# A minibinder against the loops of molybdenum cofactor guanylyltransferase

A phenylalanine in a loop, set among acidic residues, is the most distinctive feature of this site on molybdenum cofactor guanylyltransferase from Corynebacterium. Near it, a proline-containing loop runs into a helix that carries an arginine. All the structures and binding outcomes here come from computation, and none is a measurement.

Target sequence (possibly one domain of the protein): MSRPRSNSEPTTVSPSAPAPSPGAQPSSSENVFANLGIVVLAGGKSTRMGADKAQVTVDGRRLIDRLWESLPDHCPRVAVAPQKLGVPTVSENPPFGGPVAGIAAGLRELDTEWVAVLAVDAPGSAALLPQLAATIGGADCAVVVNAEGFDEPLCALWRRASLLTAIAQTGERDVPAGALLRAARQVVRVPGTGAERDFDTPAQLSQLGDVELGDVELCDGAEVGDVGLG

Starting design, a helical minibinder of 87 residues: QPSSIRRALYEIANQLEKIASSGNWKAAYRYLRSRLAQFEEAGDDSEDSRQLRQFIEDALDWLEEGRSASKIESGAAYLRRKAEEHQ

Predicted starting complex, target first:
Amino acid sequence: MSRPRSNSEPTTVSPSAPAPSPGAQPSSSENVFANLGIVVLAGGKSTRMGADKAQVTVDGRRLIDRLWESLPDHCPRVAVAPQKLGVPTVSENPPFGGPVAGIAAGLRELDTEWVAVLAVDAPGSAALLPQLAATIGGADCAVVVNAEGFDEPLCALWRRASLLTAIAQTGERDVPAGALLRAARQVVRVPGTGAERDFDTPAQLSQLGDVELGDVELCDGAEVGDVGLG
Amino acid sequence: QPSSIRRALYEIANQLEKIASSGNWKAAYRYLRSRLAQFEEAGDDSEDSRQLRQFIEDALDWLEEGRSASKIESGAAYLRRKAEEHQ
């Protein structure tokens, strides 16, 4: 199975998070979770989904609710979307500034030392948080790498200070999330488990359960001569 | 010079739009990688040359956020916006 790598060399083994105490003391993951805030990107409409992604339900639960309810207890969290979602929600101003602008808006609502960046497109991705927390060590960011060898920048854990520095280098608006990884000094890569998979279509989502689209909205512009030649 | 970069960005965006109509994400990815390699080999250390390569890397980042035709369109739209900014 080939991996489409960007030729980023395998990262040398990153230092693990500092060991807390000798003996049976909690792991470094527990230290991260004690001071973890979570930004959930939940904005945007998808022409392939035919609806606002956050409003799509699987087995009667919205994607935003599935992800939100899977987040670690007691971690501060904020969703980023142009509309209120029934959970704490902010937006970049003006809206539709791209993923880095959304991350920056969410980050302003958090004061934790660690920040996870997740997206509703990948409703199972919170399951990767323990592995990201265990691996980040002294790095700026730990990011999941999928089975095809691509980074998943919206399945990542950051030191807050490092994330602020990366955003300052990239700018906020009209910047893809992968640019943050290039701006970071040290990124460790964590193999995904499949939980990081994003879903862009109702057919893909049906692998999780019964899908209902809710309100349908086409996000594409009108095509001239929209009648196809048959 | 901005007009040279602007022309290159439009050319790449137009090609991505053509590929997006077929939905062939892998073809779009290979095309961008090929163009990036081309400009890395031919480019110099000028700010314009560095910016062009950076914009292509950003377009690849847009494609890598998903594996769908909409991500190809996002990459194309991104490059078109950067071309407009470079008059």
């Amino acid at each position: 199975m080939s991996r489409p790598r960007s030729n980023s060399e395998p990262t040398t083994v990153s230092p693990s998070a500092p060991a807390p105490s000798p003996g049976a003391q909690p792991s470094s993951s527990e230290n991260v979770f004690a001071n973890l805030g979570i930004v959930v990107l939940a904005g945007g409409k998808s022409t392939r989904m035919g609806a606002d992604k956050a409003q799509v339900t699987v087995d009667g639960r919205r994607l935003i609710d599935r992800l939100w309810e899977s987040l670690p207890d007691h971690c501060p969290r904020v969703a980023v979307a142009p509309q209120k979602l029934g959970v704490p929600t902010v937006s970049e101003n003006p809206p539709f500034g791209g993923p880095v602008a959304g991350i920056a808006a969410g980050l302003r609502e958090l004061d934790t030392e660690w920040v996870a960046v997740l997206a509703v497109d990948a409703p199972g991705s919170a399951a990767l948080l323990p592995q990201l927390a265990a691996t980040i060590g002294g790095a700026d960011c730990a990011v999941v790498v999928n089975a095809e060898g691509f980074d998943e920048p919206l399945c990542a854990l950051w030191r807050r200070a490092s994330l602020l520095t990366a955003i300052a280098q990239t700018g906020e608006r009209d910047v893809p999330a992968g640019a943050l990884l290039r701006a970071a000094r040290q990124v460790v890569r964590v193999p995904g488990t499949g939980a990081e998979r994003d879903f862009d279509t109702p057919a893909q989502l049906s692998q999780l359960g019964d899908v209902e689209l809710g309100d349908v909205e086409l996000c594409d512009g009108a095509e001239v001569g929209d009648v196809g030649l048959g | 010079q901005p007009s040279s970069i602007r022309r290159a960005l439009y050319e790449i965006a137009n090609q991505l739009e053509k590929i997006a109509s077929s939905g062939n994400w892998k073809a779009a990815y290979r095309y961008l990688r090929s163009r990036l390699a081309q400009f890395e080999e031919a480019g110099d250390d000028s700010e314009d040359s560095r910016q062009l390569r950076q914009f292509i890397e950003d377009a690849l980042d847009w494609l890598e956020e998903g594996r769908s035709a909409s991500k190809i369109e996002s990459g194309a739209a991104y490059l078109r916006r950067k071309a407009e900014e470079h008059q």

At the start, binder residues W25, Y29, E64 and R67 gather around that phenylalanine, the target's F150. The binder's helix 3 lays W62 against target P99, V175 and P176, while its E57, D58 and D61 form salt bridges with target R182. Its helix 4 faces target D174. Every mutation is in the binder, and each mutant is built on and compared with the current lead, initially the starting design.

## The end of helix 3 and the loop beyond

E64->G is expected to help. The glutamate in helix 3 packs against target F150, whereas glycine only grazes target D151 and P153. Elsewhere, binder K26 gains a salt bridge with target E148, and binder K71 with target D121. Removing a carboxylate beside an acidic loop may let the binder settle closer. This mutant becomes the current lead.

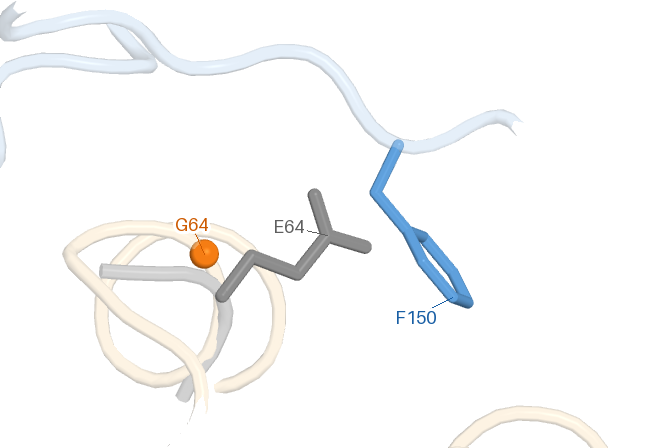
E64->G beside target F150, with the old side chain in gray, the new one in orange and target residues in blue. The close-ups each come from a single predicted structure, whose polar contacts are dashed; the text goes by what most predictions agree on, which may be fewer bonds.

R67->I is expected to hurt badly. In the current lead, this loop arginine lies against target F150, hydrogen-bonds to the backbone of target D151 and pairs with target E152, while its own backbone bonds to target D198. The mutant cannot be placed reliably. Isoleucine has neither the reach nor the positive charge that seems to suit this acidic stretch.

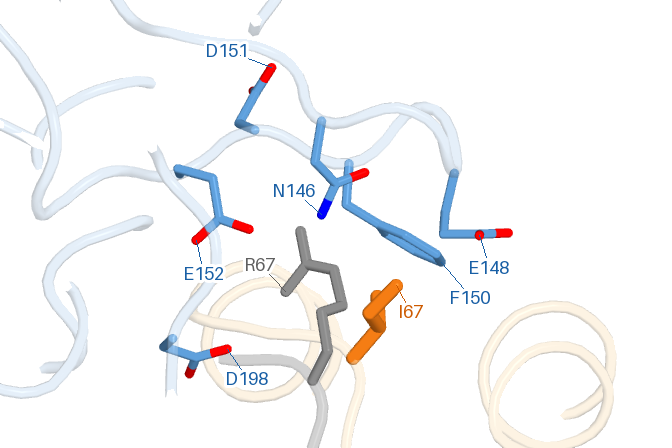
R67->I among target F150, D151, E152 and D198.

## The aromatic residues and their polar neighbors

With A20->S + E65->L + K71->R, the combination is expected to hurt severely. Binder A20, in helix 1, has a backbone hydrogen bond to target R48, and K71, in helix 4, pairs with target D121. E65, in helix 3, packs against target P99, P176 and A177 and hydrogen-bonds to the A177 backbone. No dependable binding mode emerges. Leucine's inability to make that bond is a plausible cause, but the mutations cannot be separated here.

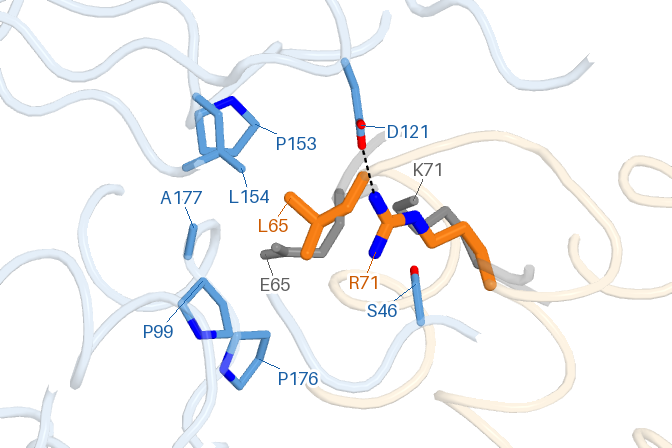
E65->L and K71->R, with target P99, D121, P176 and A177.

W25->L + W62->F is also expected to hurt a great deal. Binder W25, in helix 2, rests on target F150, and W62, in helix 3, covers target P99, D174, V175 and P176. Both replacements are hydrophobic but smaller, and the mutant's position on the target is uncertain. Broad rings pack well against phenylalanine and proline, so lost surface may be the problem, at either position or both.

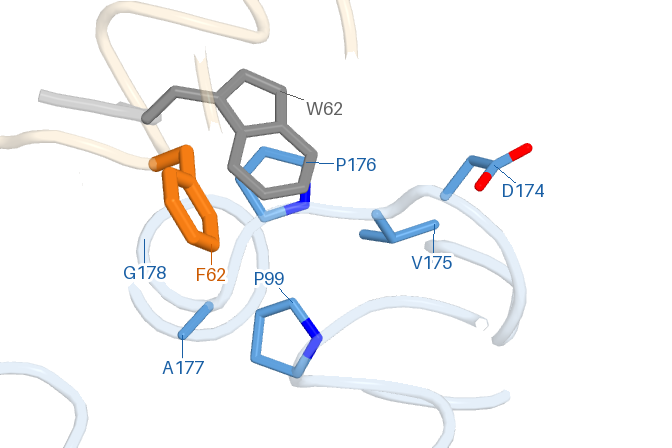
W62->F near target P99, D174, V175 and P176.

R67->Y is expected to hurt, and again no convincing complex results. Tyrosine could in principle stack on target F150 and donate a hydrogen bond, but it cannot replace the arginine's salt bridge to target E152. Taken with the isoleucine mutant, this suggests that the position needs charge as well as packing.

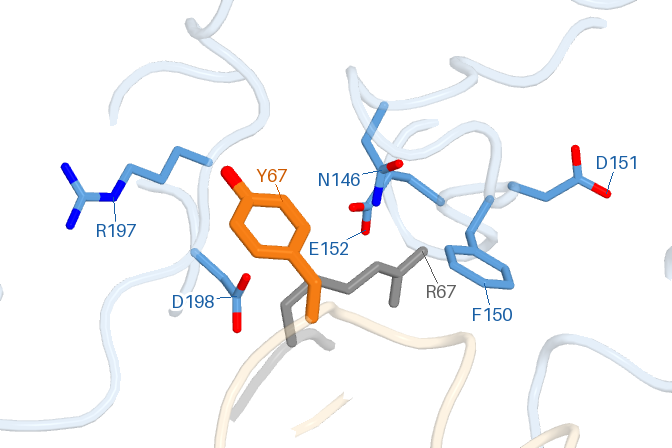
R67->Y with target F150, D151, E152 and D198.

For W25->N, the prediction is that it hurts. A small polar amide replaces the ring that lies against target F150, and the binder no longer docks with confidence. As a single mutation, it shows that W25 matters to the prediction in its own right, probably by supplying a large nonpolar face.

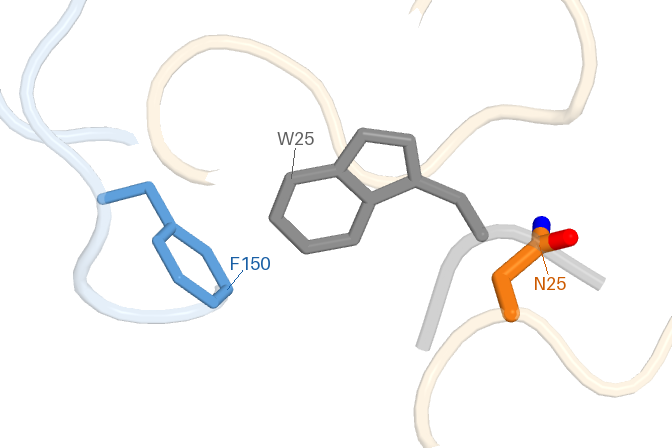
W25->N next to target F150.

## The start of helix 4

S70->I is expected to hurt. The binder's serine hydrogen-bonds to target D200, which an isoleucine side chain cannot do, and the mutant's placement is unreliable. A branched hydrocarbon is probably a poor fit for this charged part of the target.

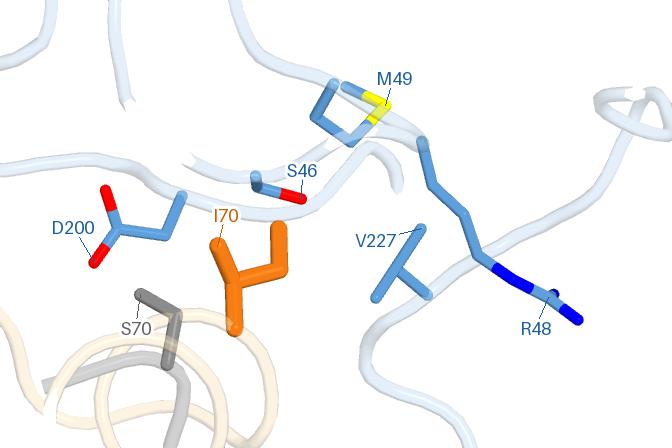
S70->I near target S46, R48, M49 and D200.

K71->I is likewise expected to hurt. The binder's lysine forms a salt bridge with target D121, although it also sits near the like charge of target K53. Isoleucine removes both the attraction and the repulsion, and leaves no well-defined complex.

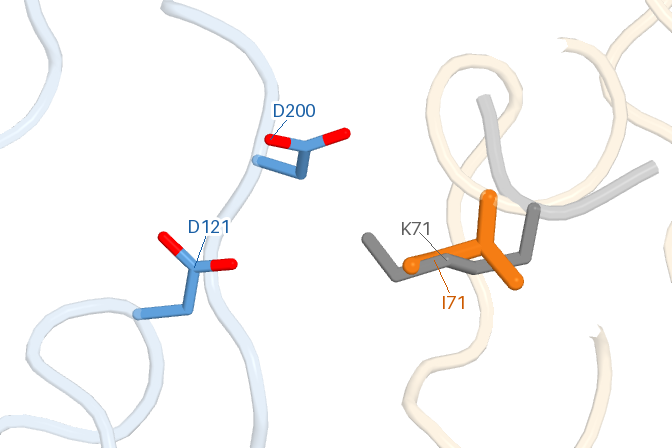
K71->I with target D121 and D200.

K71->H is expected to make little difference, so the current lead keeps its lysine. Histidine also gives up the salt bridge to target D121 and merely brushes target D198. That bridge therefore looks dispensable, and the isoleucine result more likely reflects a hydrophobic group in polar surroundings.

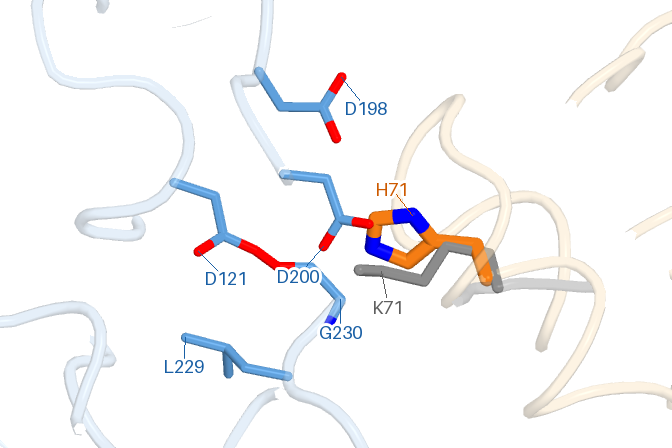
K71->H with target D121, D198 and D200.

## The edges of the interface

A20->G + F39->Y + I72->V is expected to be roughly neutral and is not carried forward. Glycine keeps the hydrogen bond to target R48, as it can because the bond uses the binder's backbone. Binder positions 39, in helix 2, and 72, in helix 4, make no lasting contact with the target before or after.

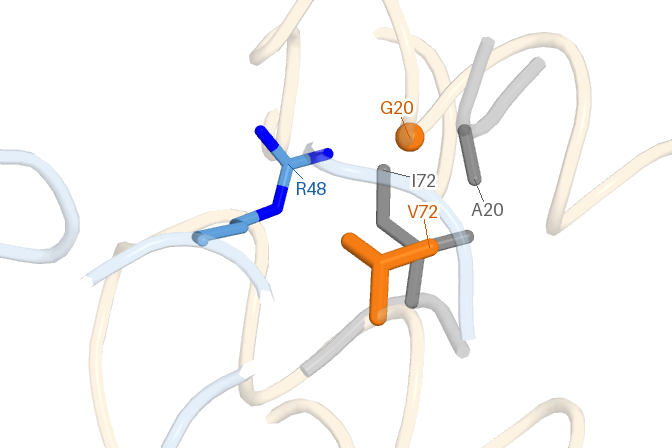
A20->G and I72->V, with target R48.

Together, G66->M + E73->D are expected to hurt. Binder G66, at the end of helix 3, lightly touches target D198, and E73, in helix 4, pairs with target R48. The mutant has no trustworthy docked position. Methionine may crowd the turn out of the helix, or the shorter aspartate may fall short of the arginine; this mutant cannot distinguish the two.

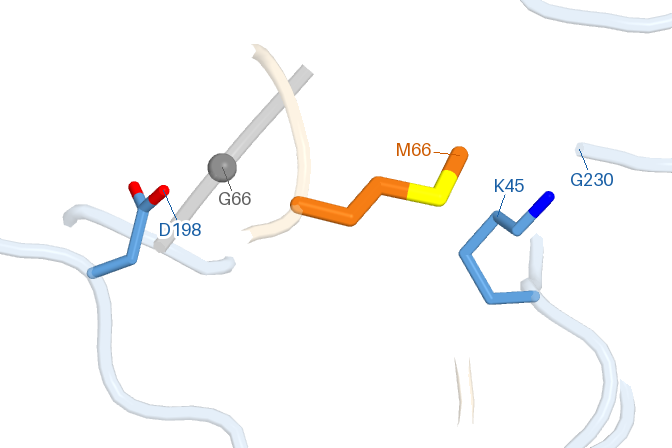
G66->M near target K45, D198 and G230.

I19->V is expected to leave binding about where it is. Neither side chain at this helix 1 position holds a contact with the target, so trimming it changes little. The current lead still carries only E64->G.

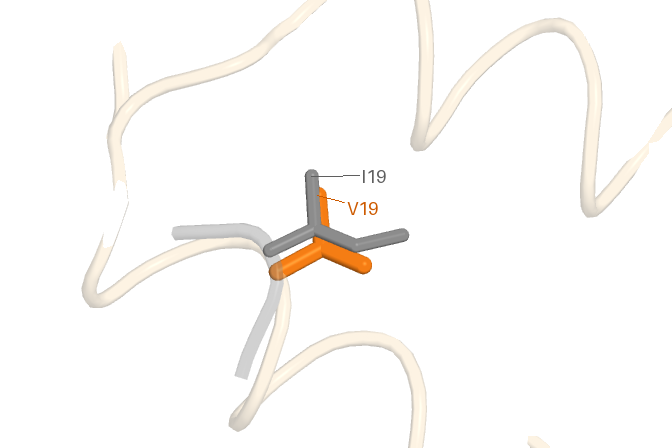
I19->V, with no target residue close enough to draw.

## Helices 2, 3 and 4 across the site

Y29->L + D61->E is expected to hurt heavily. Binder Y29, in helix 2, packs against target F150, while D61, in helix 3, lies on target P176 and pairs with target R182. The mutant finds no clear seat on the target. Although these substitutions preserve nonpolar packing potential and negative charge, one removes a ring and the other lengthens a side chain. Shape probably matters at one or both positions.

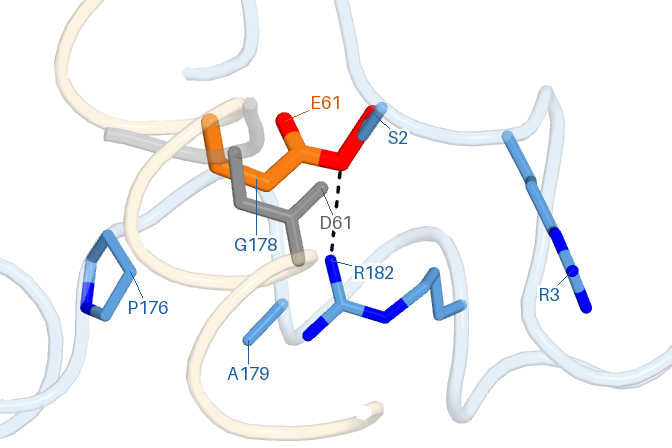
D61->E near target P176, G178, A179 and R182.

D58->N + S70->D is expected to help greatly. In helix 3, the binder's salt bridge to target R182 gives way to a hydrogen bond, and the asparagine also packs against target P176. In helix 4, position 70 trades its hydrogen bond to target D200 for packing against target R48.

The binder shifts as a whole. Its D61 gains a hydrogen bond to the backbone of target A179, and its Y78 and K82 engage target D174. Meanwhile, binder A20 loses its bond to target R48, K26 its bridge to target E148, and W62 its contact with target D174. A neutral amide may ease the crowding of carboxylates around target R182, and aspartate suits the positive charge of target R48, but neither mutation can be credited alone. Both enter the current lead.

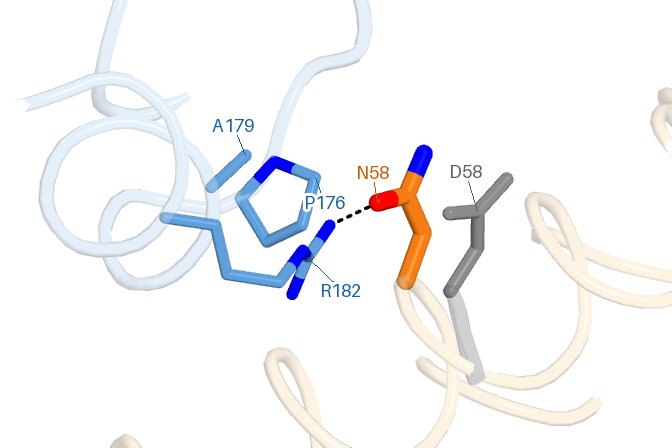
D58->N with target P176, A179 and R182.

E65->I is expected to hurt. In the shifted complex, the binder's glutamate packs against target P176 and A177 and hydrogen-bonds to the backbone of target A177 and G178. Isoleucine loses these contacts and only skims target D198. The two bonded target residues lie at the start of a helix, where free backbone NH groups welcome a carboxylate. Losing that cap would explain this result and could contribute to the earlier one with leucine.

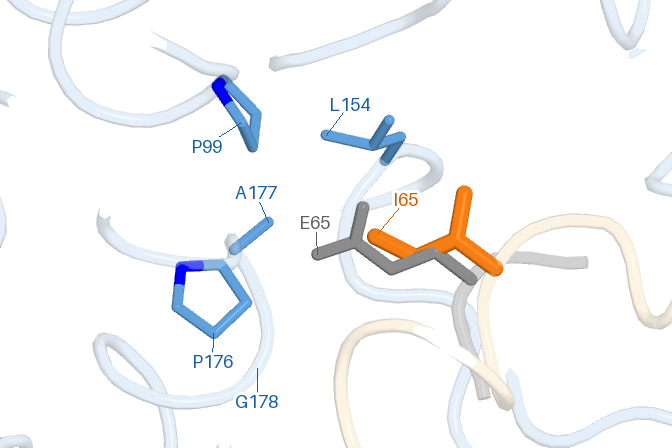
E65->I near target P99, P176, A177 and G178.

L63->I + K71->S + E73->D is expected to help, and it becomes the current lead. In the shifted arrangement, none of these binder positions, in helices 3 and 4, keeps a steady target contact before or after mutation. Binder R67 gains a salt bridge with target D198, so the effect may be indirect; the contacts do not reveal which mutation is responsible. E73->D also appears in the earlier mutant with G66->M, but there the glutamate being replaced is still paired with target R48.

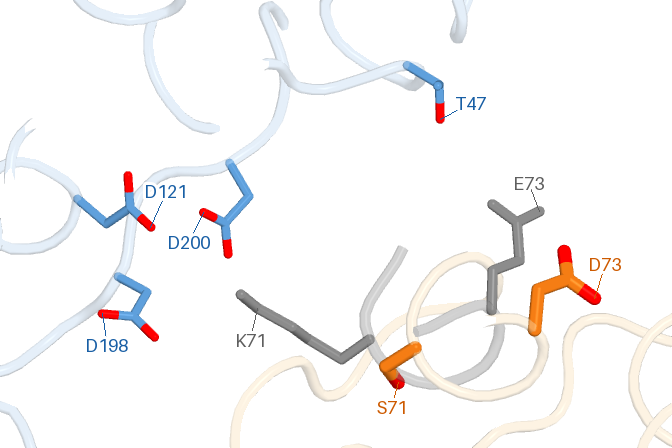
K71->S and E73->D, with target T47, D121, D198 and D200.

## The whole interface

The best design overall carries D58->N + L63->I + E64->G + S70->D + K71->S + E73->D. It is predicted to bind far better than the starting design, with a confidently modelled interface.

Final sequence: QPSSIRRALYEIANQLEKIASSGNWKAAYRYLRSRLAQFEEAGDDSEDSRQLRQFIENALDWIGEGRSADSIDSGAAYLRRKAEEHQ

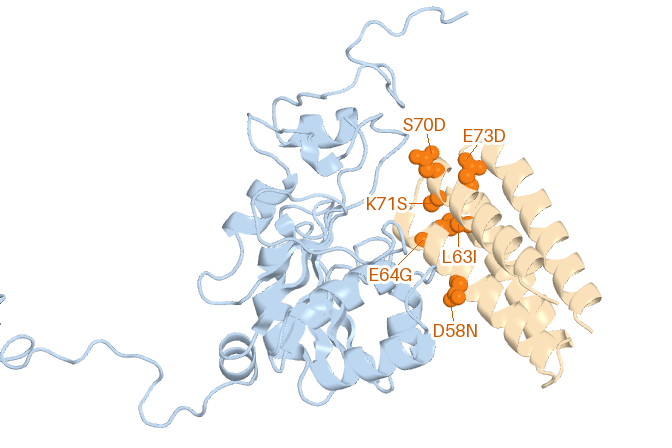
The final complex, with the target in pale blue, the binder in pale orange and side chains that differ from the start as orange spheres.

## What this target wants

The predictions favor large aromatic side chains against the target's nonpolar patches: binder W25 and Y29 on target F150, and binder W62 on target P99, V175 and P176. Only W25 is tested alone, so the case for the other two is less direct.

They also favor well-placed polar groups. A glutamate at binder position 65 caps the target helix at A177 and G178, and an arginine at binder position 67 pairs with target E152 and D198. Around target R182, the best design uses binder E57 and D61 with a neutral N58. That asparagine is favored jointly with binder D70, which in the final complex hydrogen-bonds to target T47 and pairs with target R48. Glycine is preferred to glutamate at binder position 64.

Binder K26 pairs with target E148 again in the final complex, and binder Y78, R81 and K82 meet target D174. These are untested, as is binder E85, whose like charge remains close to target D174.

The predictions argue against shrinking the aromatic contacts, replacing binder R67 with an uncharged residue, or putting aliphatic side chains at binder positions 65, 70 and 71. They are largely indifferent to the conservative changes tried at binder positions 19, 39 and 72, which have no steady contact with the target.